The target is a DUF6894 family protein from Methylobacterium, or possibly one domain of it.

Target sequence: MPRFFIDTDDGRMTVTDEDGYELANVRAARDLAVRALCEMTQGDPGPADRRALSARVRSADGRTLYSVALTLTGEWWTAPHAA

Starting nanobody, numbered sequentially along the chain: QVQLVESGGGLVQAGGSLRLSCAASGRTISDYSVGWFRQAPGKEREIVGAISSYGDYTYYADSVRGRVTISRDYAQNTVYLQMNSLKPEDTAVYYCAADRFFYRFMNNGRSEYDYWGQGTQVTVSS

Predicted starting complex, target first:
């Protein structure tokens, strides 16, 4: 099976995948990267009203084959610290 | 901080069924994904399948697809591997592992995981 590498960035930390994944094809790698992105949304949301999460699929030779991102954009319609 | 203990292994006739348990102690693993692995003598350890922390995704290796089911009981802090239609080729030591990310289990023979169990022997006789 070909090997693909999935790098992630959750806005606080960039993780470069050094182990890789043996997957049938690039679509399988894309699906896994999208799943990784969705899994990064779990846990403590933090205080920020803007977050950018991303994942990318690299081939064994280092070329980027696919990238995907999620953006959280929140907006206050009331004063968050109103007295 | 987490200790995983597998149980439910044993001797079973071909065509039979077993349910393995992966019980966690020390703290809950309800927000962890769990993978099941097996290693037969003289072979590399291989993924059997995995279940996500919320239980909404499962993965099964092709060699066992259709014959195994992974489920979890959050109240008992336990993950189960139900194996049916067992074959002599299923003879192995079975291990569970826990990791924060489900997608890390979708790679055979890869990545360190946050926690590992010590294994339980399954023997399928013909």
């Amino acid at each position: 099976m070909p090997r693909f590498f999935i790098d992630t960035d959750d806005g606080r930390m960039t993780v470069t995948d050094e182990d890789g994944y043996e997957l049938a094809n690039v679509r399988a790698a894309r699906d896994l990267a999208v799943r990784a992105l969705c899994e990064m949304t779990q846990g403590d949301p933090g205080p920020a009203d803007r977050r950018a999460l991303s994942a990318r699929v690299r081939s064994a030779d280092g070329r980027t084959l696919y990238s995907v991102a999620l953006t959280l954009t929140g907006e206050w319609w009331t004063a968050p610290h109103a007295a | 901080q987490v200790q995983l203990v597998e149980s439910g292994g044993g001797l079973v006739q071909a065509g039979g069924s077993l349910r393995l348990s992966c019980a966690a102690s020390g703290r809950t693993i309800s927000d962890y994904s769990v993978g099941w692995f097996r290693q037969a003598p003289g072979k590399e350890r291989e993924i059997v399948g995995a279940i996500s922390s919320y239980g909404d995704y499962t993965y099964y290796a092709d060699s066992v697809r259709g014959r195994v089911t992974i489920s979890r009981d959050y109240a008992q802090n336990t993950v189960y591997l139900q194996m049916n239609s067992l074959k002599p080729e299923d003879t192995a030591v079975y291990y569970c592992a826990a990791d924060r990310f489900f997608y890390r289990f979708m790679n055979n023979g890869r990545s360190e995981y946050d926690y590992w169990g010590q294994g339980t022997q399954v023997t399928v006789s013909s």

All structures here are computer models, and the binding outcomes are predicted from them rather than measured.

## Step 1: Tyr57Asp

Tyr57Asp, in the binder's CDR2, is predicted to strengthen binding greatly. The tyrosine rests against Arg35, on a target helix. Aspartate keeps that contact and adds a salt bridge. The likely lesson is that a negative charge serves this arginine much better than a neutral ring does. The variant becomes the incumbent.

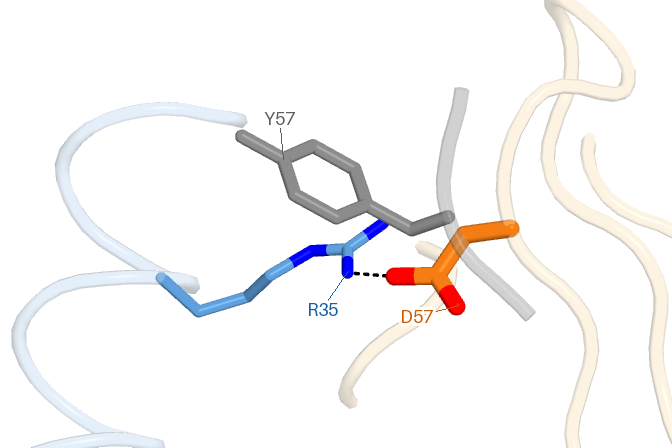
Tyr57Asp beside target Arg35, with the old side chain in gray, the new one in orange and the target residue in blue. Each close-up shows one of several predicted models, with close polar atoms joined by dashes; the text goes by what most predictions agree on, which may be fewer bonds.

## Step 2: Phe102Trp

Phe102Trp, in CDR3, comes out far behind in the prediction. Both residues lie against target Arg35 and hydrogen-bond to target Glu39 through their backbone. The loss appears next door, where binder Tyr103 stops packing against Glu39. The larger indole may be nudging the loop out of its fit, so it pays to inspect a changed residue's neighbors. Phe102 stays.

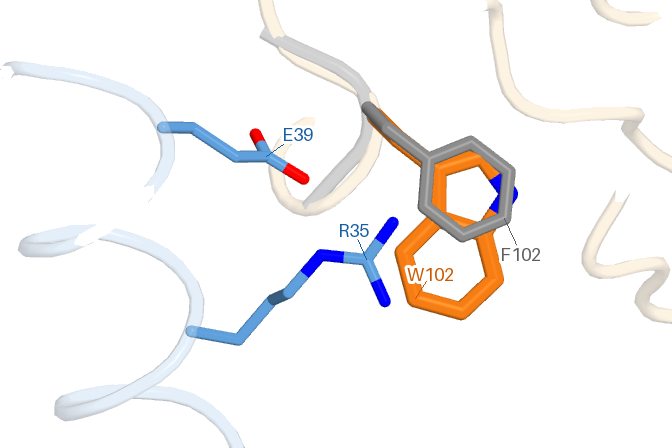
Phe102Trp with target Arg35 and Glu39.

## Step 3: Tyr54Gln

The CDR2 change Tyr54Gln is predicted to be neutral. The tyrosine only grazes Gln42, in a target loop, and the glutamine finds no lasting partner. That marginal contact seems to be worth little. With nothing gained, the incumbent is kept.

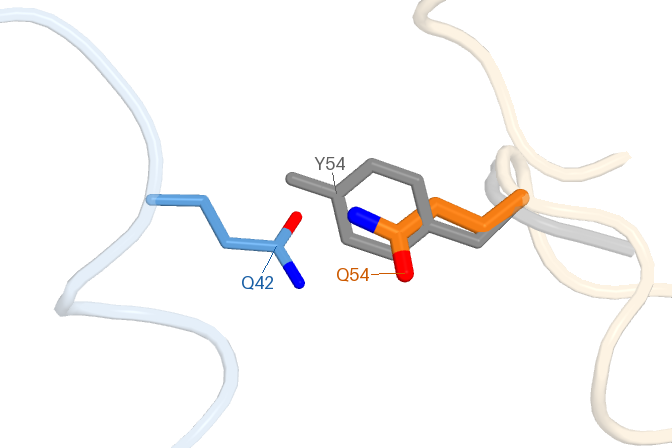
Tyr54Gln near target Gln42.

## Step 4: Phe102Trp and Asn108Gly

Pairing Phe102Trp with Asn108Gly, both in CDR3, is computed to be highly unfavorable. Trp102 again keeps the contacts with target Arg35 and Glu39, while binder Tyr103 now loses its packing against both Tyr21 and Glu39 of the target. Position 108 has no steady contact as either asparagine or glycine. Glycine can give a loop extra freedom, but it brings no rescue here, and step 2 shows that the tryptophan alone suffices for a large setback. Neither change is kept.

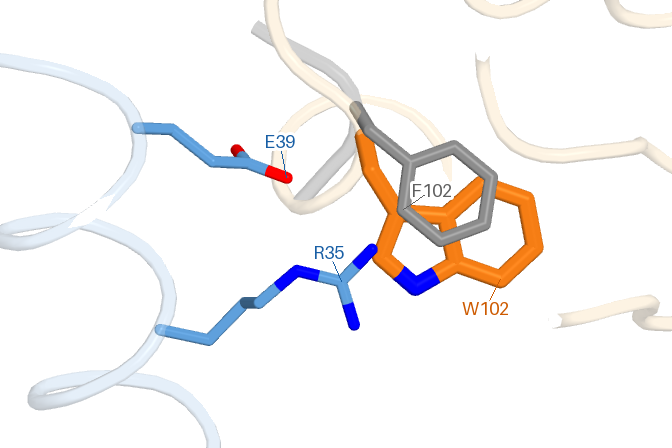
Phe102Trp, from the variant that also carries Asn108Gly, with target Arg35 and Glu39.

## Step 5: Arg110Trp

Arg110Trp, further along CDR3, is predicted to weaken binding. In the incumbent, this arginine lies against target Asp19 and forms a salt bridge with target Glu22, although it also sits near the like charge of target Arg3. Tryptophan holds no steady contact, and the binder adopts a different pose. The attraction to the acidic residues probably outweighs any repulsion from Arg3, so Arg110 remains.

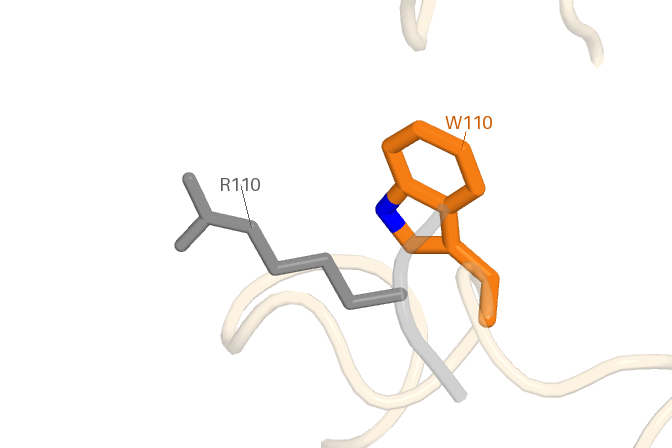
Arg110Trp, with the old binder laid onto the new pose and no target residue close enough to draw.

## Step 6: Phe101Asp

The CDR3 change Phe101Asp is predicted to be severely damaging. The phenylalanine covers Glu39 and Met40 on the target helix. With aspartate, the model cannot place the binder reliably, so there are no new contacts to read. Chemistry suggests two problems: the methionine loses a nonpolar partner, and a negative charge arrives beside a glutamate. The change is dropped.

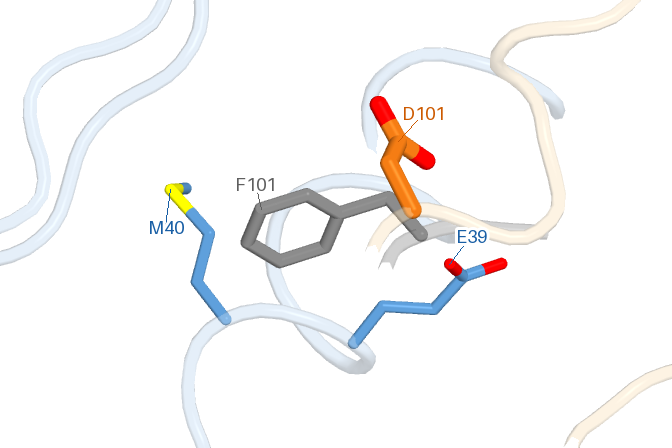
Phe101Asp laid onto the incumbent's pose, with target Glu39 and Met40.

## Step 7: Phe101Ile and Asn107His

Together, Phe101Ile and Asn107His in CDR3 come out behind in the prediction. Ile101 touches target Ala36 and Met40, where phenylalanine touched Glu39 and Met40. His107 lies against target Tyr21, as the asparagine did.

The pose shifts, and contacts are traded. Binder Ser53 and Arg104 gain hydrogen bonds to target Gln42 and Thr8, respectively, and binder Tyr103 reaches target Ile6. Meanwhile, binder Phe102 leaves Arg35, and Tyr103 loses both its packing and its backbone hydrogen bond with Glu39. The new contacts apparently do not repay the looser hold on the helix, though the cost cannot be assigned to either change. The incumbent stands.

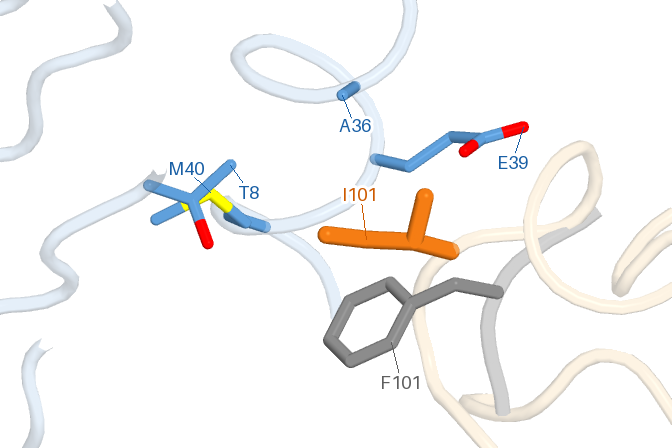
Phe101Ile, from the variant that also carries Asn107His, with target Thr8, Ala36, Glu39 and Met40.

## Step 8: Phe102Leu and Asn107Leu

Combining Phe102Leu with Asn107Leu is predicted to be strongly deleterious. In the incumbent, Phe102 engages target Arg35 and Glu39, and Asn107 meets target Tyr21. The variant yields no trustworthy binding arrangement. Leucine offers neither the flat ring of one residue nor the polar amide of the other, and either loss could matter. Both changes are discarded.

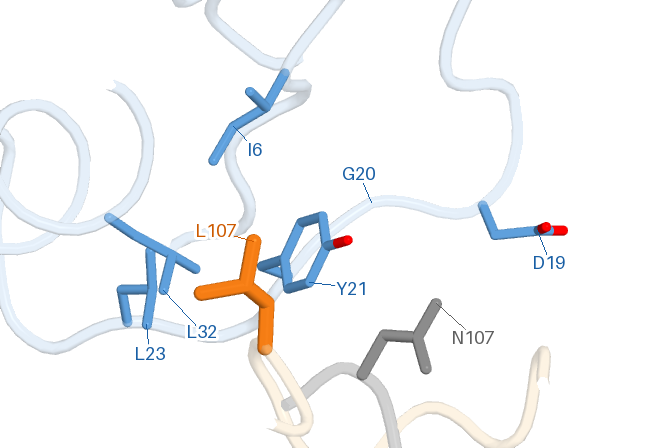
Asn107Leu, from the variant that also carries Phe102Leu, laid onto the incumbent's pose with target Ile6, Asp19, Gly20, Tyr21, Leu23 and Leu32.

## Step 9: Tyr54Asn and Met106Leu

Tyr54Asn in CDR2 with Met106Leu in CDR3 is predicted to be beneficial. Asn54 gives up the tyrosine's faint touch on target Gln42. Met106 contacts target Tyr21 and Leu32, whereas Leu106 contacts only Tyr21. Binder Tyr103 also leaves Leu32, but gains a backbone hydrogen bond to Tyr21, which lies on a target strand.

The shorter, branched leucine may let the loop settle against that strand. The neutral result at position 54 in step 3 fits this reading, but it involved a different residue, so the credit belongs to the pair. Both changes join Asp57 in the new incumbent.

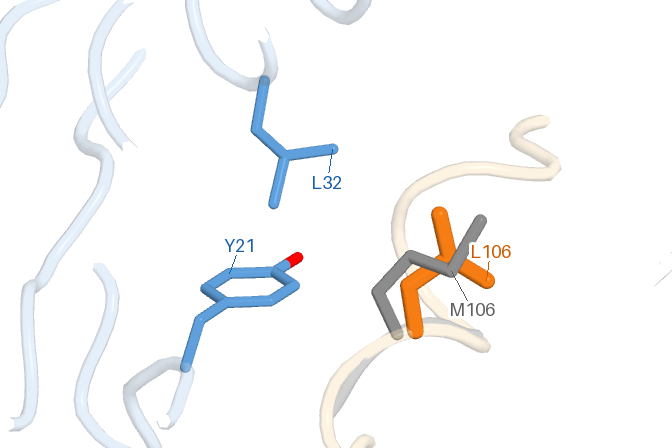
Met106Leu, from the variant that also carries Tyr54Asn, with target Tyr21 and Leu32.

## Step 10: Phe101Leu

Phe101Leu is computed to be unfavorable. Leucine reaches the same target residues as phenylalanine, Glu39 and Met40, so the contacts alone do not explain the drop. A broad, flat ring may cover this part of the helix better than a branched chain. Phe101 is retained.

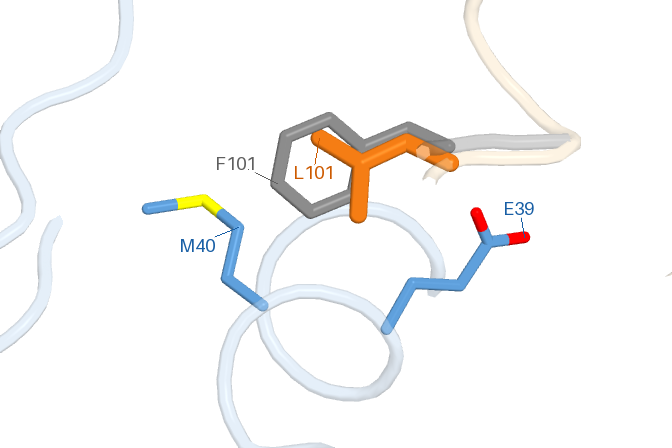
Phe101Leu with target Glu39 and Met40.

## Step 11: Asp57Leu

Asp57Leu is predicted to weaken binding sharply. Aspartate sits against target Arg35 and forms a salt bridge with it, while leucine, similar in shape but uncharged, hardly reaches it. Binder Phe102 also loses Arg35, and binder Tyr103 loses its backbone hydrogen bond to target Tyr21. Taken with step 1, this suggests that charge is what counts at position 57, and that the salt bridge may also steady the CDR3 contacts. Asp57 stays.

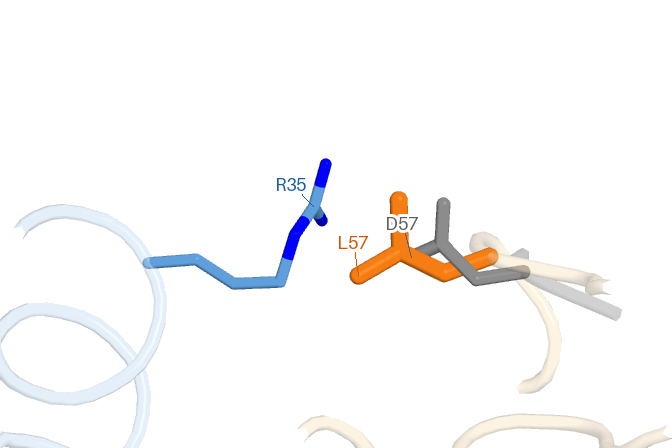
Asp57Leu beside target Arg35.

## Step 12: Tyr103Phe and Leu106Phe

The CDR3 pair Tyr103Phe and Leu106Phe falls far behind in the prediction. Tyr103 nestles against target Tyr21, Ala36 and Glu39, with backbone hydrogen bonds to Tyr21 and Glu39. Phe103 extends the packing to Leu32 and Arg35 but lacks the bond to Tyr21. Phe106 abandons Tyr21 and only brushes Arg35. Elsewhere, binder Asp57 no longer packs against Arg35, and binder Arg110 moves away from target Arg3.

The lost hydrogen bond involves the backbone, so removing the tyrosine hydroxyl does not directly account for it. Extra bulk at 106 might displace the loop, but the two changes cannot be separated. Touching more target residues, as Phe103 does, is no guarantee of a better design. Neither change is carried forward.

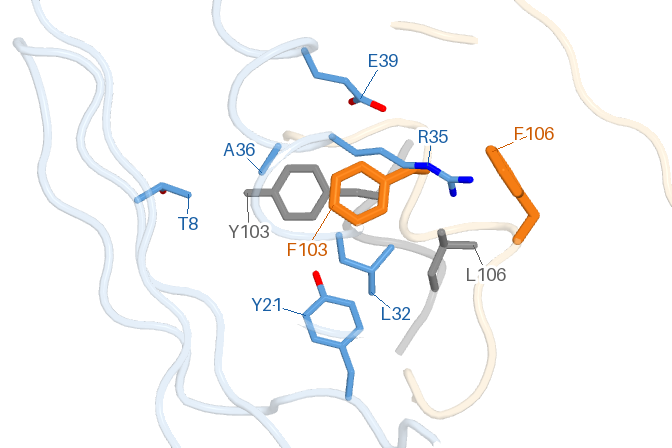
Tyr103Phe and Leu106Phe with target Thr8, Tyr21, Leu32, Arg35, Ala36 and Glu39.

## Step 13: Phe101Met

For Phe101Met, the predicted effect is deleterious. Methionine preserves the contacts with target Glu39 and Met40, so again they do not reveal the cause. Since leucine also falls short, being nonpolar appears insufficient here, and the ring's shape or rigidity probably matters. The incumbent keeps its phenylalanine.

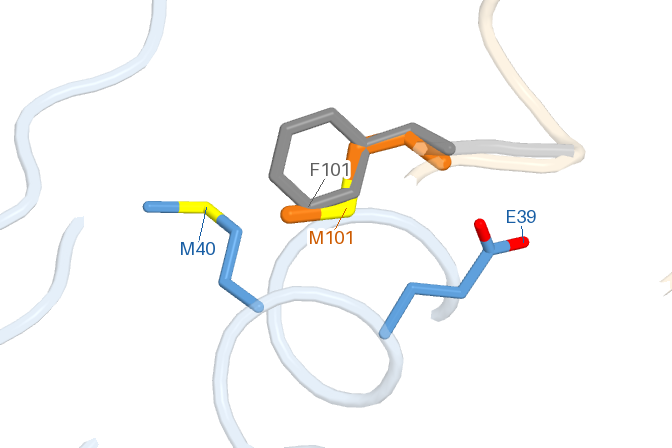
Phe101Met with target Glu39 and Met40.

## Step 14: Tyr103Met and Leu106Val

Tyr103Met together with Leu106Val is computed to be very unfavorable. In the incumbent, Tyr103 spans the target's strand and helix, from Tyr21 to Ala36 and Glu39, and Leu106 adds to the cover on Tyr21. The variant has no dependable modeled pose. Replacing the ring and shortening the leucine may leave too little to fill this surface, though each change's share is unknown. Both are rejected.

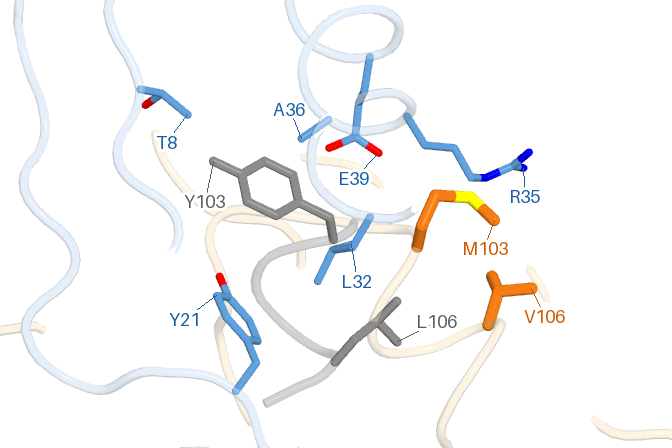
Tyr103Met and Leu106Val laid onto the incumbent's pose, with target Thr8, Tyr21, Leu32, Arg35, Ala36 and Glu39.

## Step 15: Asn107Asp

Asn107Asp is predicted to be highly damaging. Asparagine rests against target Tyr21, but aspartate makes no lasting contact, and the binder takes up another pose. The two side chains are almost the same size, which points to the new charge or the lost hydrogen-bond donor. A carboxylate may be unwelcome near target Asp19, and costly to shield from water. Asn107 remains.

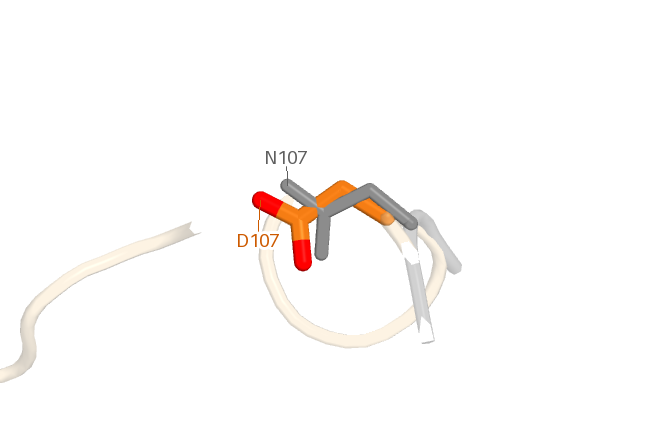
Asn107Asp, with the old binder laid onto the new pose and no target residue near enough to show.

## Step 16: Arg100Ala and Asn107Trp

The prediction puts Arg100Ala with Asn107Trp, both in CDR3, far behind the incumbent. Arg100 hydrogen-bonds to the backbone of target Gln42, and Asn107 contacts target Tyr21. With both replaced, the model finds no convincing placement. Alanine cannot supply the arginine's side-chain hydrogen bonding, and tryptophan may crowd the space beside Tyr21. Either could be responsible, and the incumbent is unchanged.

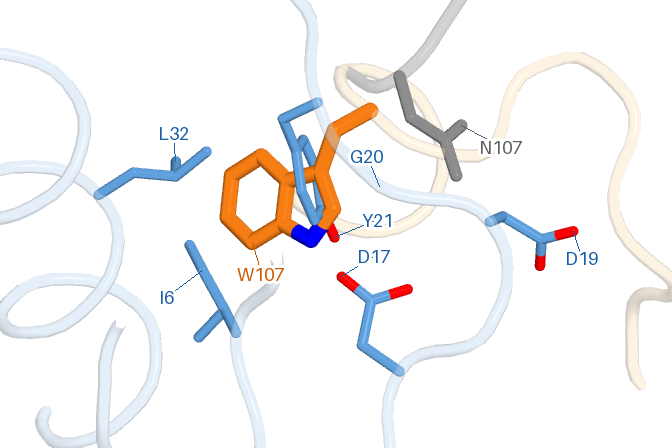
Asn107Trp, from the variant that also carries Arg100Ala, laid onto the incumbent's pose with target Ile6, Asp17, Asp19, Gly20, Tyr21 and Leu32.

## The final design

The best design is the incumbent from step 9, carrying Tyr54Asn, Tyr57Asp and Met106Leu. It comes out far ahead of the starting nanobody in the prediction, and its modeled interface is of moderate confidence.

Final sequence: QVQLVESGGGLVQAGGSLRLSCAASGRTISDYSVGWFRQAPGKEREIVGAISSNGDDTYYADSVRGRVTISRDYAQNTVYLQMNSLKPEDTAVYYCAADRFFYRFLNNGRSEYDYWGQGTQVTVSS

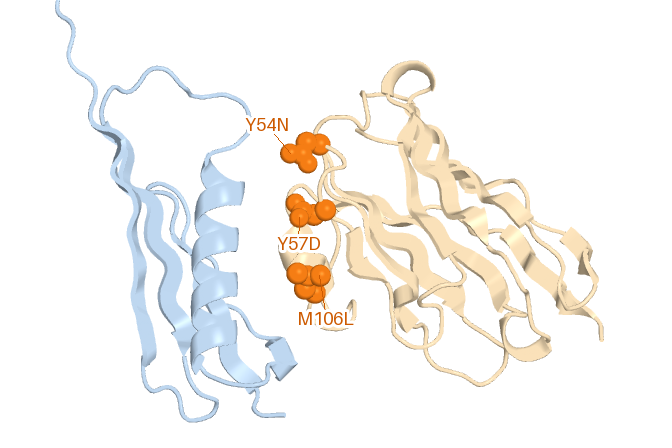
The whole final complex, with the target in pale blue, the binder in pale orange and the side chains that differ from the start as orange spheres.

## What this target wants

On the target helix, the predictions favor an acidic partner for Arg35, supplied by binder Asp57, followed by a run of aromatic residues. Binder Phe101 covers Glu39 and Met40, Phe102 lies against Arg35, and Tyr103 links Ala36 and Glu39 to the strand at Tyr21. Backbone hydrogen bonds from positions 102 and 103 suggest that the loop's exact placement matters too.

Around target Tyr21, the favored binder has a medium-sized nonpolar residue at 106 and a small neutral amide at 107. Binder Arg110 pairs with target Glu22, and Arg100 reaches the backbone of target Gln42. Binder position 54 seems to need no target contact. The preferences at 100, 103 and 106 are less certain, since those positions change only alongside others.

The predictions argue against uncharged residues at 57, aliphatic substitutes at 101, aspartate at 101 or 107, and tryptophan at 102 or 110. Overall, they favor matching the target's charges while preserving the close fit of CDR3 across its helix and strand.